User: A lone arginine stands out in this site, the only basic side chain among several acidic ones. The target is the RQC P-site tRNA stabilizing factor from Bacillota, and the binder is an antibody Fv.

Target sequence: MRVDKFLKVSRLIKRRTLAKEICDSGRVEVNGRVAKAGTEVNVGDTLVIRFGQRILTVRIDQIVEQIRKENVLELYTVLQDEKRRSSREDSDEEDEDDLDD

Starting design: VH: DVQLQESGPSLVKPSQTLSLTCSVTGDSISSNEWSWIRKFPGNRLEYMGYVIGDDSTDYNPSLKSRISITRDTSKNQYYLDLNSVTTEDTATYYCANNRERYWGQGTLVTVSA VL: DIVLTQSPATLSVTPGNSVSLSCRASQSVTNSLHWYQQKSHESPRLLIKAASYLMSGIPSRFSGSGSGTDFTLSINSVETEDFGMYFCQQVTLSSITFGGGTKLEIK

How should I read the trials?

Model: Every structure and change in binding here is a computed prediction, not an experimental observation. Each trial is compared with the baseline, the best design so far. Binder residues are marked heavy or light, and numbering runs sequentially along each chain.

User: What does heavy R99Y with light S32G do?

Model: Predicted affinity is far lower. In the baseline, heavy Arg99 in CDR-H3 lies against target Asp61 and Thr77 and hydrogen-bonds to the latter, while light Ser32 in CDR-L1 hydrogen-bonds to the backbone of target Val78. Glycine has no hydroxyl to offer and tyrosine no positive charge, but the variant has no reliable pose, and neither substitution can be singled out.

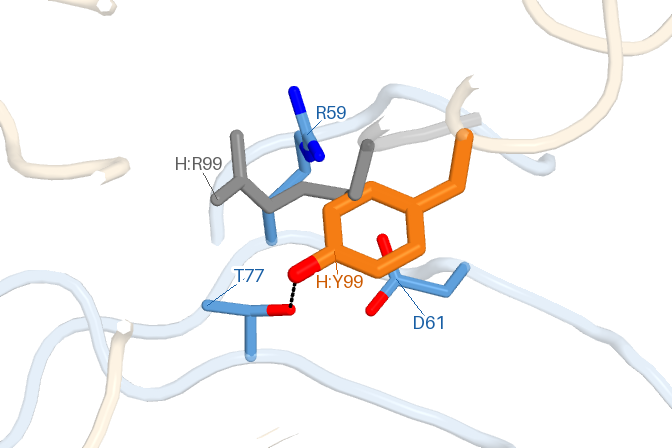
Heavy R99Y is shown with target Arg59, Asp61 and Thr77, the old side chain in gray, the new in orange and the target in blue. Throughout, dashed lines are the polar contacts of just the one model drawn; the description keeps to bonds found in a majority of the models.

User: And heavy R99P alone?

Model: It also lowers predicted affinity sharply. Proline cannot supply arginine's hydrogen bond to target Thr77, and it restricts the loop's backbone. Either could matter in this baseline, though the variant's placement is uncertain.

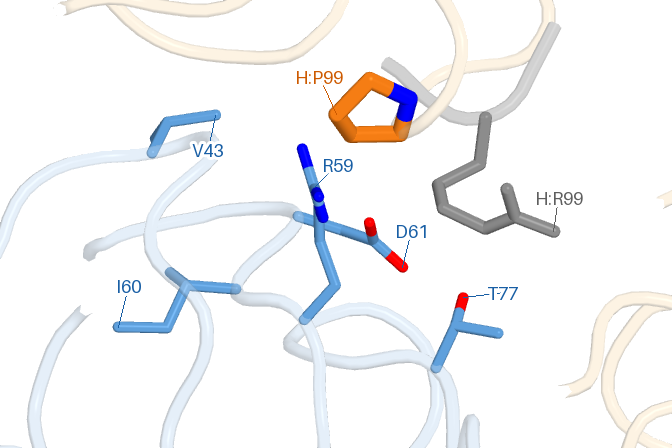
Heavy R99P is shown with target Arg59, Asp61 and Thr77.

User: What about heavy Y50L, in CDR-H2?

Model: Predicted affinity is lower. Heavy Tyr50 only grazes target Arg59, the lone arginine, and the leucine variant cannot be placed with confidence, so contacts explain little. The ring may help support the neighboring loops.

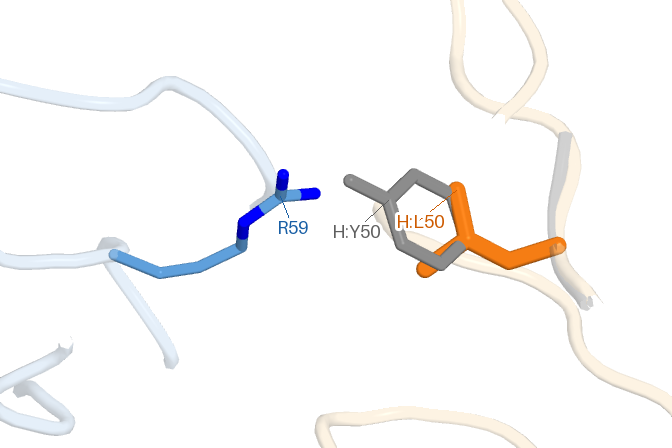
Heavy Y50L is shown with target Arg59.

User: How does light S56I/L93W fare?

Model: Much lower predicted affinity results. Light Ser56 in CDR-L2 hydrogen-bonds to target Glu74, which an isoleucine side chain cannot do. Light Leu93 in CDR-L3 nestles against target Thr57, Leu79 and Gln80, and its backbone hydrogen-bonds to that of Leu79. Tryptophan might crowd this pairing, but there is no trustworthy pose, and either change could be responsible.

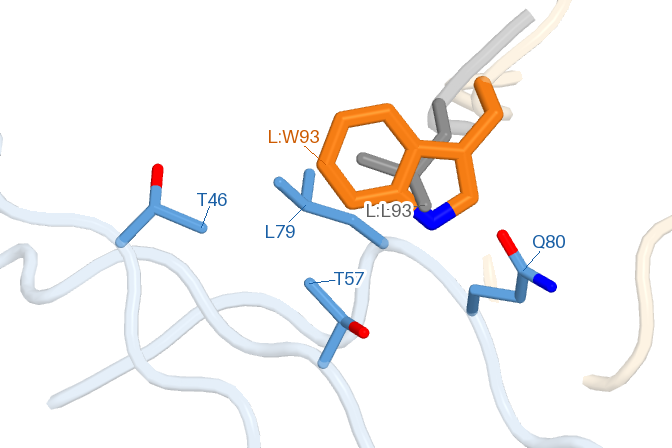
Light L93W is shown with target Thr57, Leu79 and Gln80.

User: What happens with heavy S31T/N32D, in CDR-H1?

Model: Predicted affinity falls a long way. Heavy Ser31 just brushes target Val43, while heavy Asn32 rests on that valine and shares a backbone hydrogen bond with it. A negative charge beside a hydrophobic residue could be costly, but the new contacts are unresolved and the threonine may contribute too.

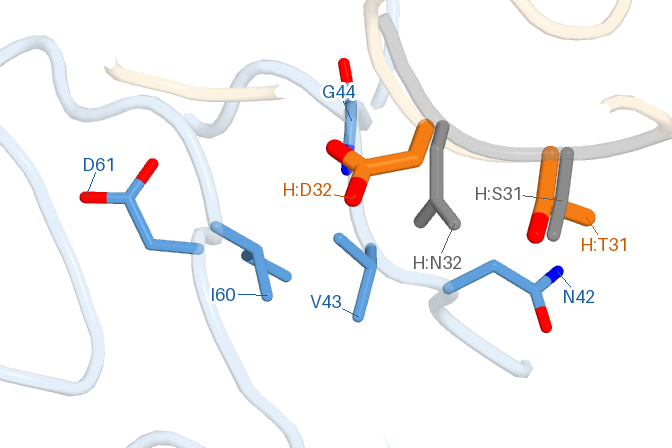
Heavy S31T/N32D is shown with target Asn42, Val43, Gly44 and Asp61.

User: And heavy R101G with light L93F?

Model: The pair has far lower predicted affinity. Heavy Arg101 in CDR-H3 makes only glancing contact with target Gln62 and Glu74. Glycine removes its charge and may loosen the loop, while phenylalanine puts a rigid ring where light Leu93 meets the target strands. No dependable pose emerges to tell these effects apart.

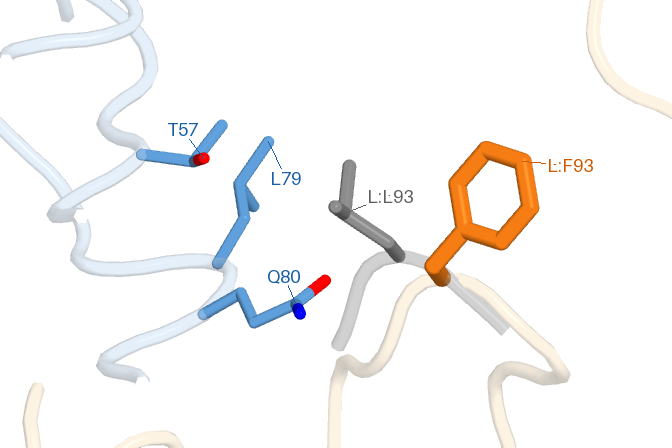
Light L93F is shown with target Thr57, Leu79 and Gln80.

User: What does heavy N98Q/R101G give?

Model: Predicted affinity is much lower, and the binding arrangement is uncertain. Heavy Asn98 scarcely reaches target Val43 and Asp61, and heavy Arg101 is similarly peripheral, so direct contacts do not explain so large a loss. The shape or charge of CDR-H3 may be involved.

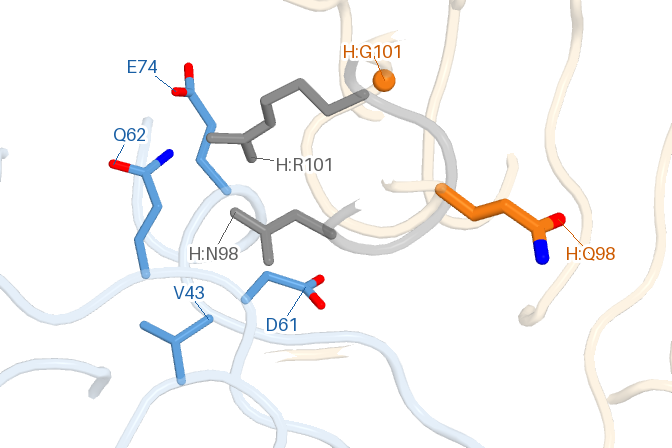
Heavy N98Q/R101G is shown with target Val43, Asp61, Gln62 and Glu74.

User: How about heavy R99P with light L93I?

Model: This comes out far lower in predicted affinity, with no settled pose. Isoleucine branches closer to the backbone than leucine and might disturb the pairing with target Leu79. However, the proline alone already causes a large loss in this baseline, so the trial says little about isoleucine.

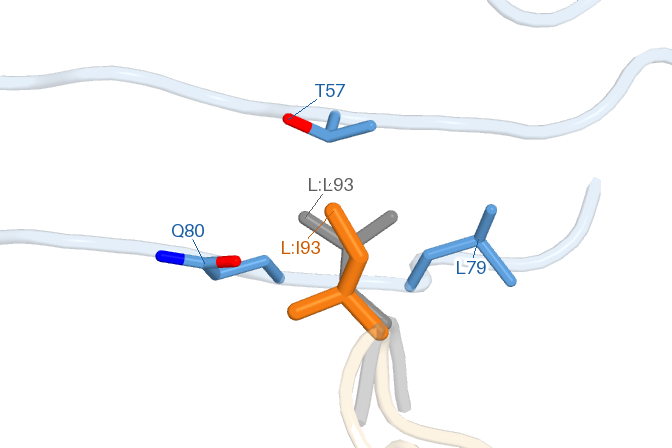
Light L93I is shown with target Thr57, Leu79 and Gln80.

User: And heavy R101M with light L93Y?

Model: Again predicted affinity drops steeply. Methionine keeps a long side chain but gives up the positive charge near target Glu74, and tyrosine brings another aromatic ring to light position 93. Their contacts cannot be assigned, and their effects remain entangled.

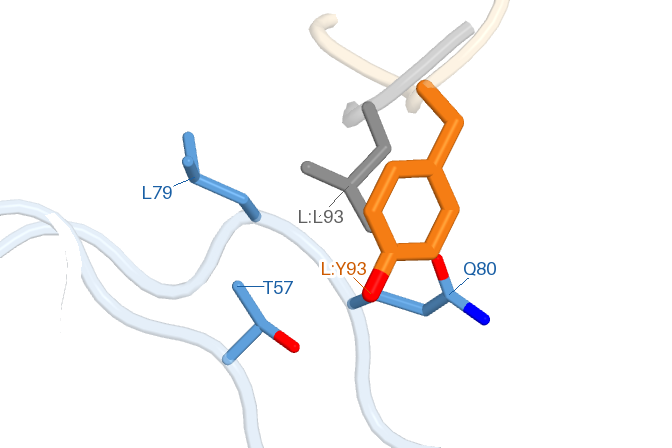
Light L93Y is shown with target Thr57, Leu79 and Gln80.

User: What does light L93F do by itself?

Model: It is enough to make predicted affinity far lower. The variant has no convincing pose, but a reasonable inference is that the surface formed by target Thr57, Leu79 and Gln80 suits leucine's shape better than a broad ring. That fits the tryptophan and tyrosine trials, without clearing their partner substitutions.

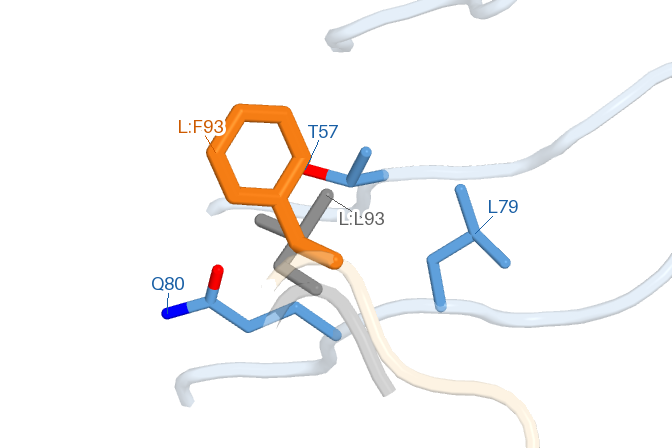
Light L93F is shown with target Thr57, Leu79 and Gln80.

User: What about heavy N98S?

Model: Predicted affinity is essentially unchanged. Serine, like asparagine, is small and polar and only skims target Val43 and Asp61. The substitution is not kept, so the starting design is still the baseline.

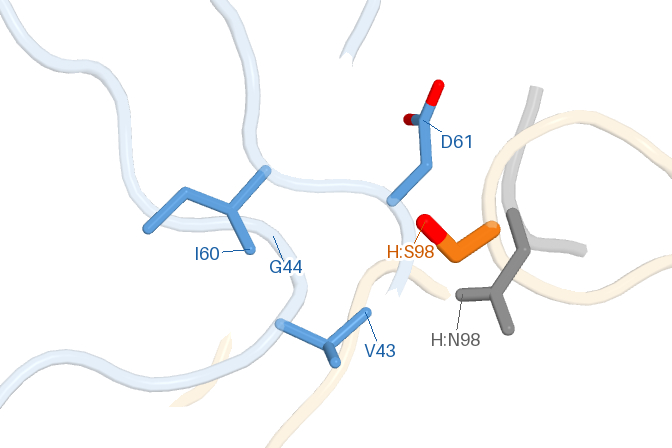
Heavy N98S is shown with target Val43, Gly44, Ile60 and Asp61.

User: And heavy N32G?

Model: Predicted affinity is higher, and this becomes the baseline. Glycine gives up the side-chain packing on target Val43 but keeps the backbone hydrogen bond. Heavy Ser31 now meets target Asn42 and heavy Asn98 settles against Val43, while light Leu93 loses touch with target Thr57. Removing the side chain may let the heavy loops sit more comfortably, an option the earlier aspartate would not offer.

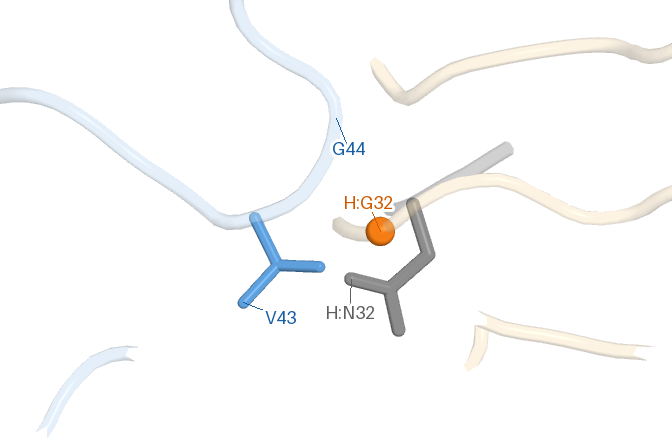
Heavy N32G is shown with target Val43 and Gly44.

User: How does heavy E33L/R99P fare?

Model: It raises predicted affinity, and both substitutions are carried forward. Heavy Glu33 in CDR-H1 forms a salt bridge with target Arg59; leucine loses that bridge but still lies against the arginine. In the current baseline, heavy Arg99 sits close to that same positive charge, and proline removes the likely repulsion while resting on target Asp61. Light Leu93 regains target Thr57, the packing just gained by heavy Ser31 and Asn98 disappears, and light Lys49 no longer leans on target Thr77.

Proline was very costly earlier, so context matters. Perhaps removing the binder's acid and base together leaves a neutral surface that suits the hydrocarbon stem of target Arg59. Heavy Gly32 is also present now, though, and no variant separates the contributions.

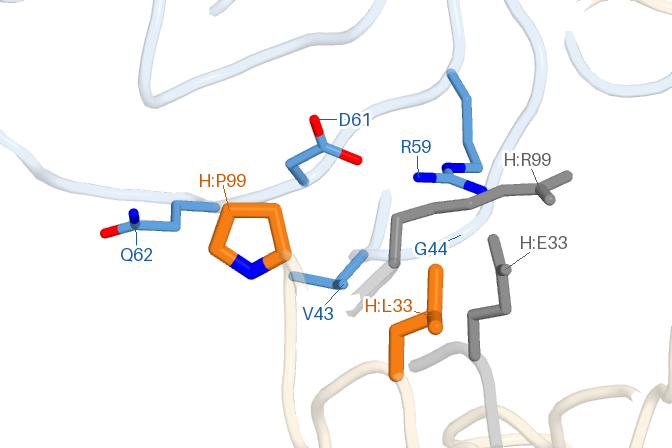
Heavy E33L/R99P is shown with target Val43, Arg59 and Asp61.

User: What happens with heavy N98Y?

Model: Predicted affinity goes down, so the baseline stands. Heavy Asn98 here hardly reaches target Asp61 and Gln62. Tyrosine presses against Asp61, but light Met55 loses its contact with target Glu74. Since serine was tolerated earlier, the ring's bulk may be shifting the interface.

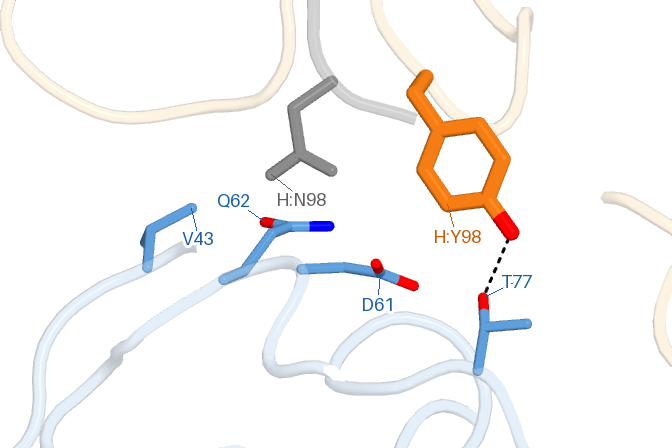
Heavy N98Y is shown with target Val43, Asp61, Gln62 and Thr77.

User: And heavy D54S/E100M?

Model: The pair gives higher predicted affinity and joins the baseline. Neither position, in CDR-H2 and CDR-H3 respectively, holds a steady contact with the target before or after, so contacts do not explain the gain. Shedding two negative charges may ease long-range repulsion from an acidic target, but neither substitution can be credited alone.

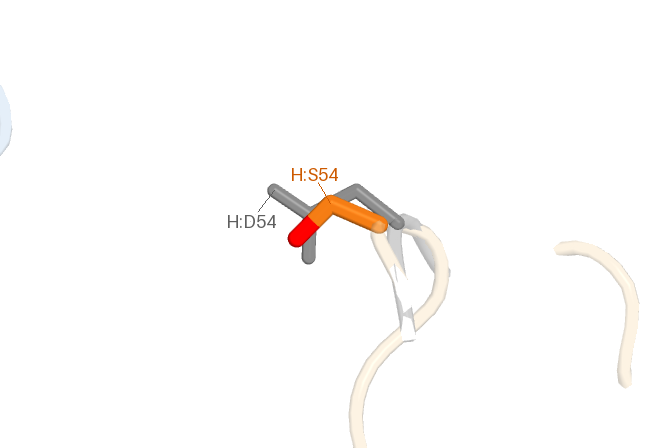
Heavy D54S is shown, with no target residue near enough to draw.

User: What does light Y53P/I96E do?

Model: Predicted affinity is far lower, and the pair is dropped. Light Tyr53 in CDR-L2 covers target Asn71, Leu73 and Glu74 on a helix, hydrogen-bonding to Asn71 and Glu74; proline retains only the Leu73 contact. Light Met55 also parts from Glu74. In CDR-L3, glutamate turns light Ile96's faint contact with target Arg59 into a salt bridge, and elsewhere light Thr30 gains target Asp81. The losses at the helix plausibly outweigh these gains, although the added charge could carry its own cost.

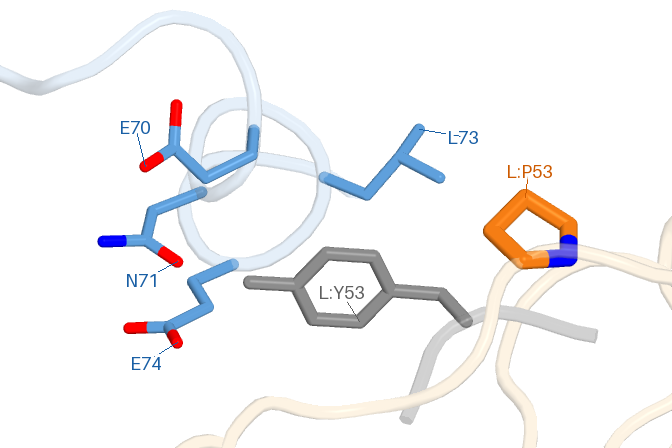
Light Y53P is shown with target Glu70, Asn71, Leu73 and Glu74.

User: Which design is best overall?

Model: It is the one carrying heavy N32G/E33L/D54S/R99P/E100M with the light chain unchanged. Its predicted affinity is far higher than the starting design's, and its interface is modelled with confidence.

Final design: VH: DVQLQESGPSLVKPSQTLSLTCSVTGDSISSGLWSWIRKFPGNRLEYMGYVIGSDSTDYNPSLKSRISITRDTSKNQYYLDLNSVTTEDTATYYCANNPMRYWGQGTLVTVSA VL: DIVLTQSPATLSVTPGNSVSLSCRASQSVTNSLHWYQQKSHESPRLLIKAASYLMSGIPSRFSGSGSGTDFTLSINSVETEDFGMYFCQQVTLSSITFGGGTKLEIK

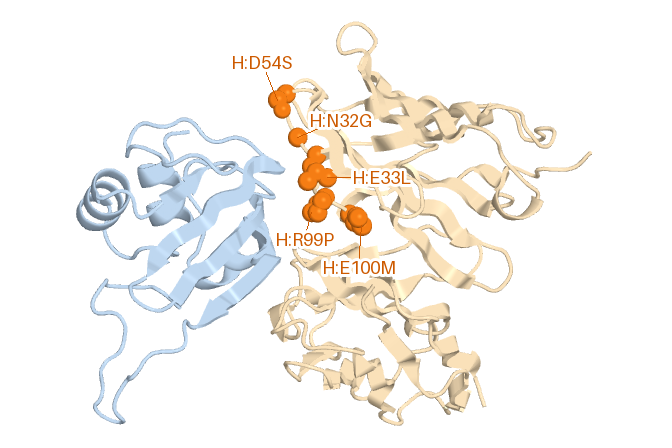
The whole final complex is shown with the target in pale blue, the binder in pale orange and the side chains that differ from the start as orange spheres.

User: So what does this target want from a binder?

Model: At the target helix, the predictions favor a hydrogen-bonding aromatic, light Tyr53, with light Met55, light Ser56 and a salt bridge from heavy Arg101 gathered around target Glu74. Light Lys49, a framework residue, supplies a positive charge for target Asp61 and hydrogen bonds to the backbone of target Leu73, Glu74 and Tyr76. Along the adjoining strand, they favor modestly sized side chains: light Val91 on target Thr77, light Ser32 bonded to the backbone of target Val78, and light Leu93 paired with target Leu79.

On the heavy chain, they favor glycine at 32 together with nonpolar Leu33 and Pro99 against target Arg59, while heavy Ile52 rests on target Gly44. They also favor keeping heavy Tyr50, a small polar residue at heavy 98, and a neutral pair at heavy 54 and 100. They disfavor aromatics at light 93 or heavy 98, proline at heavy 99 without the accompanying CDR-H1 changes, and trading the helix contacts for a salt bridge to the lone arginine.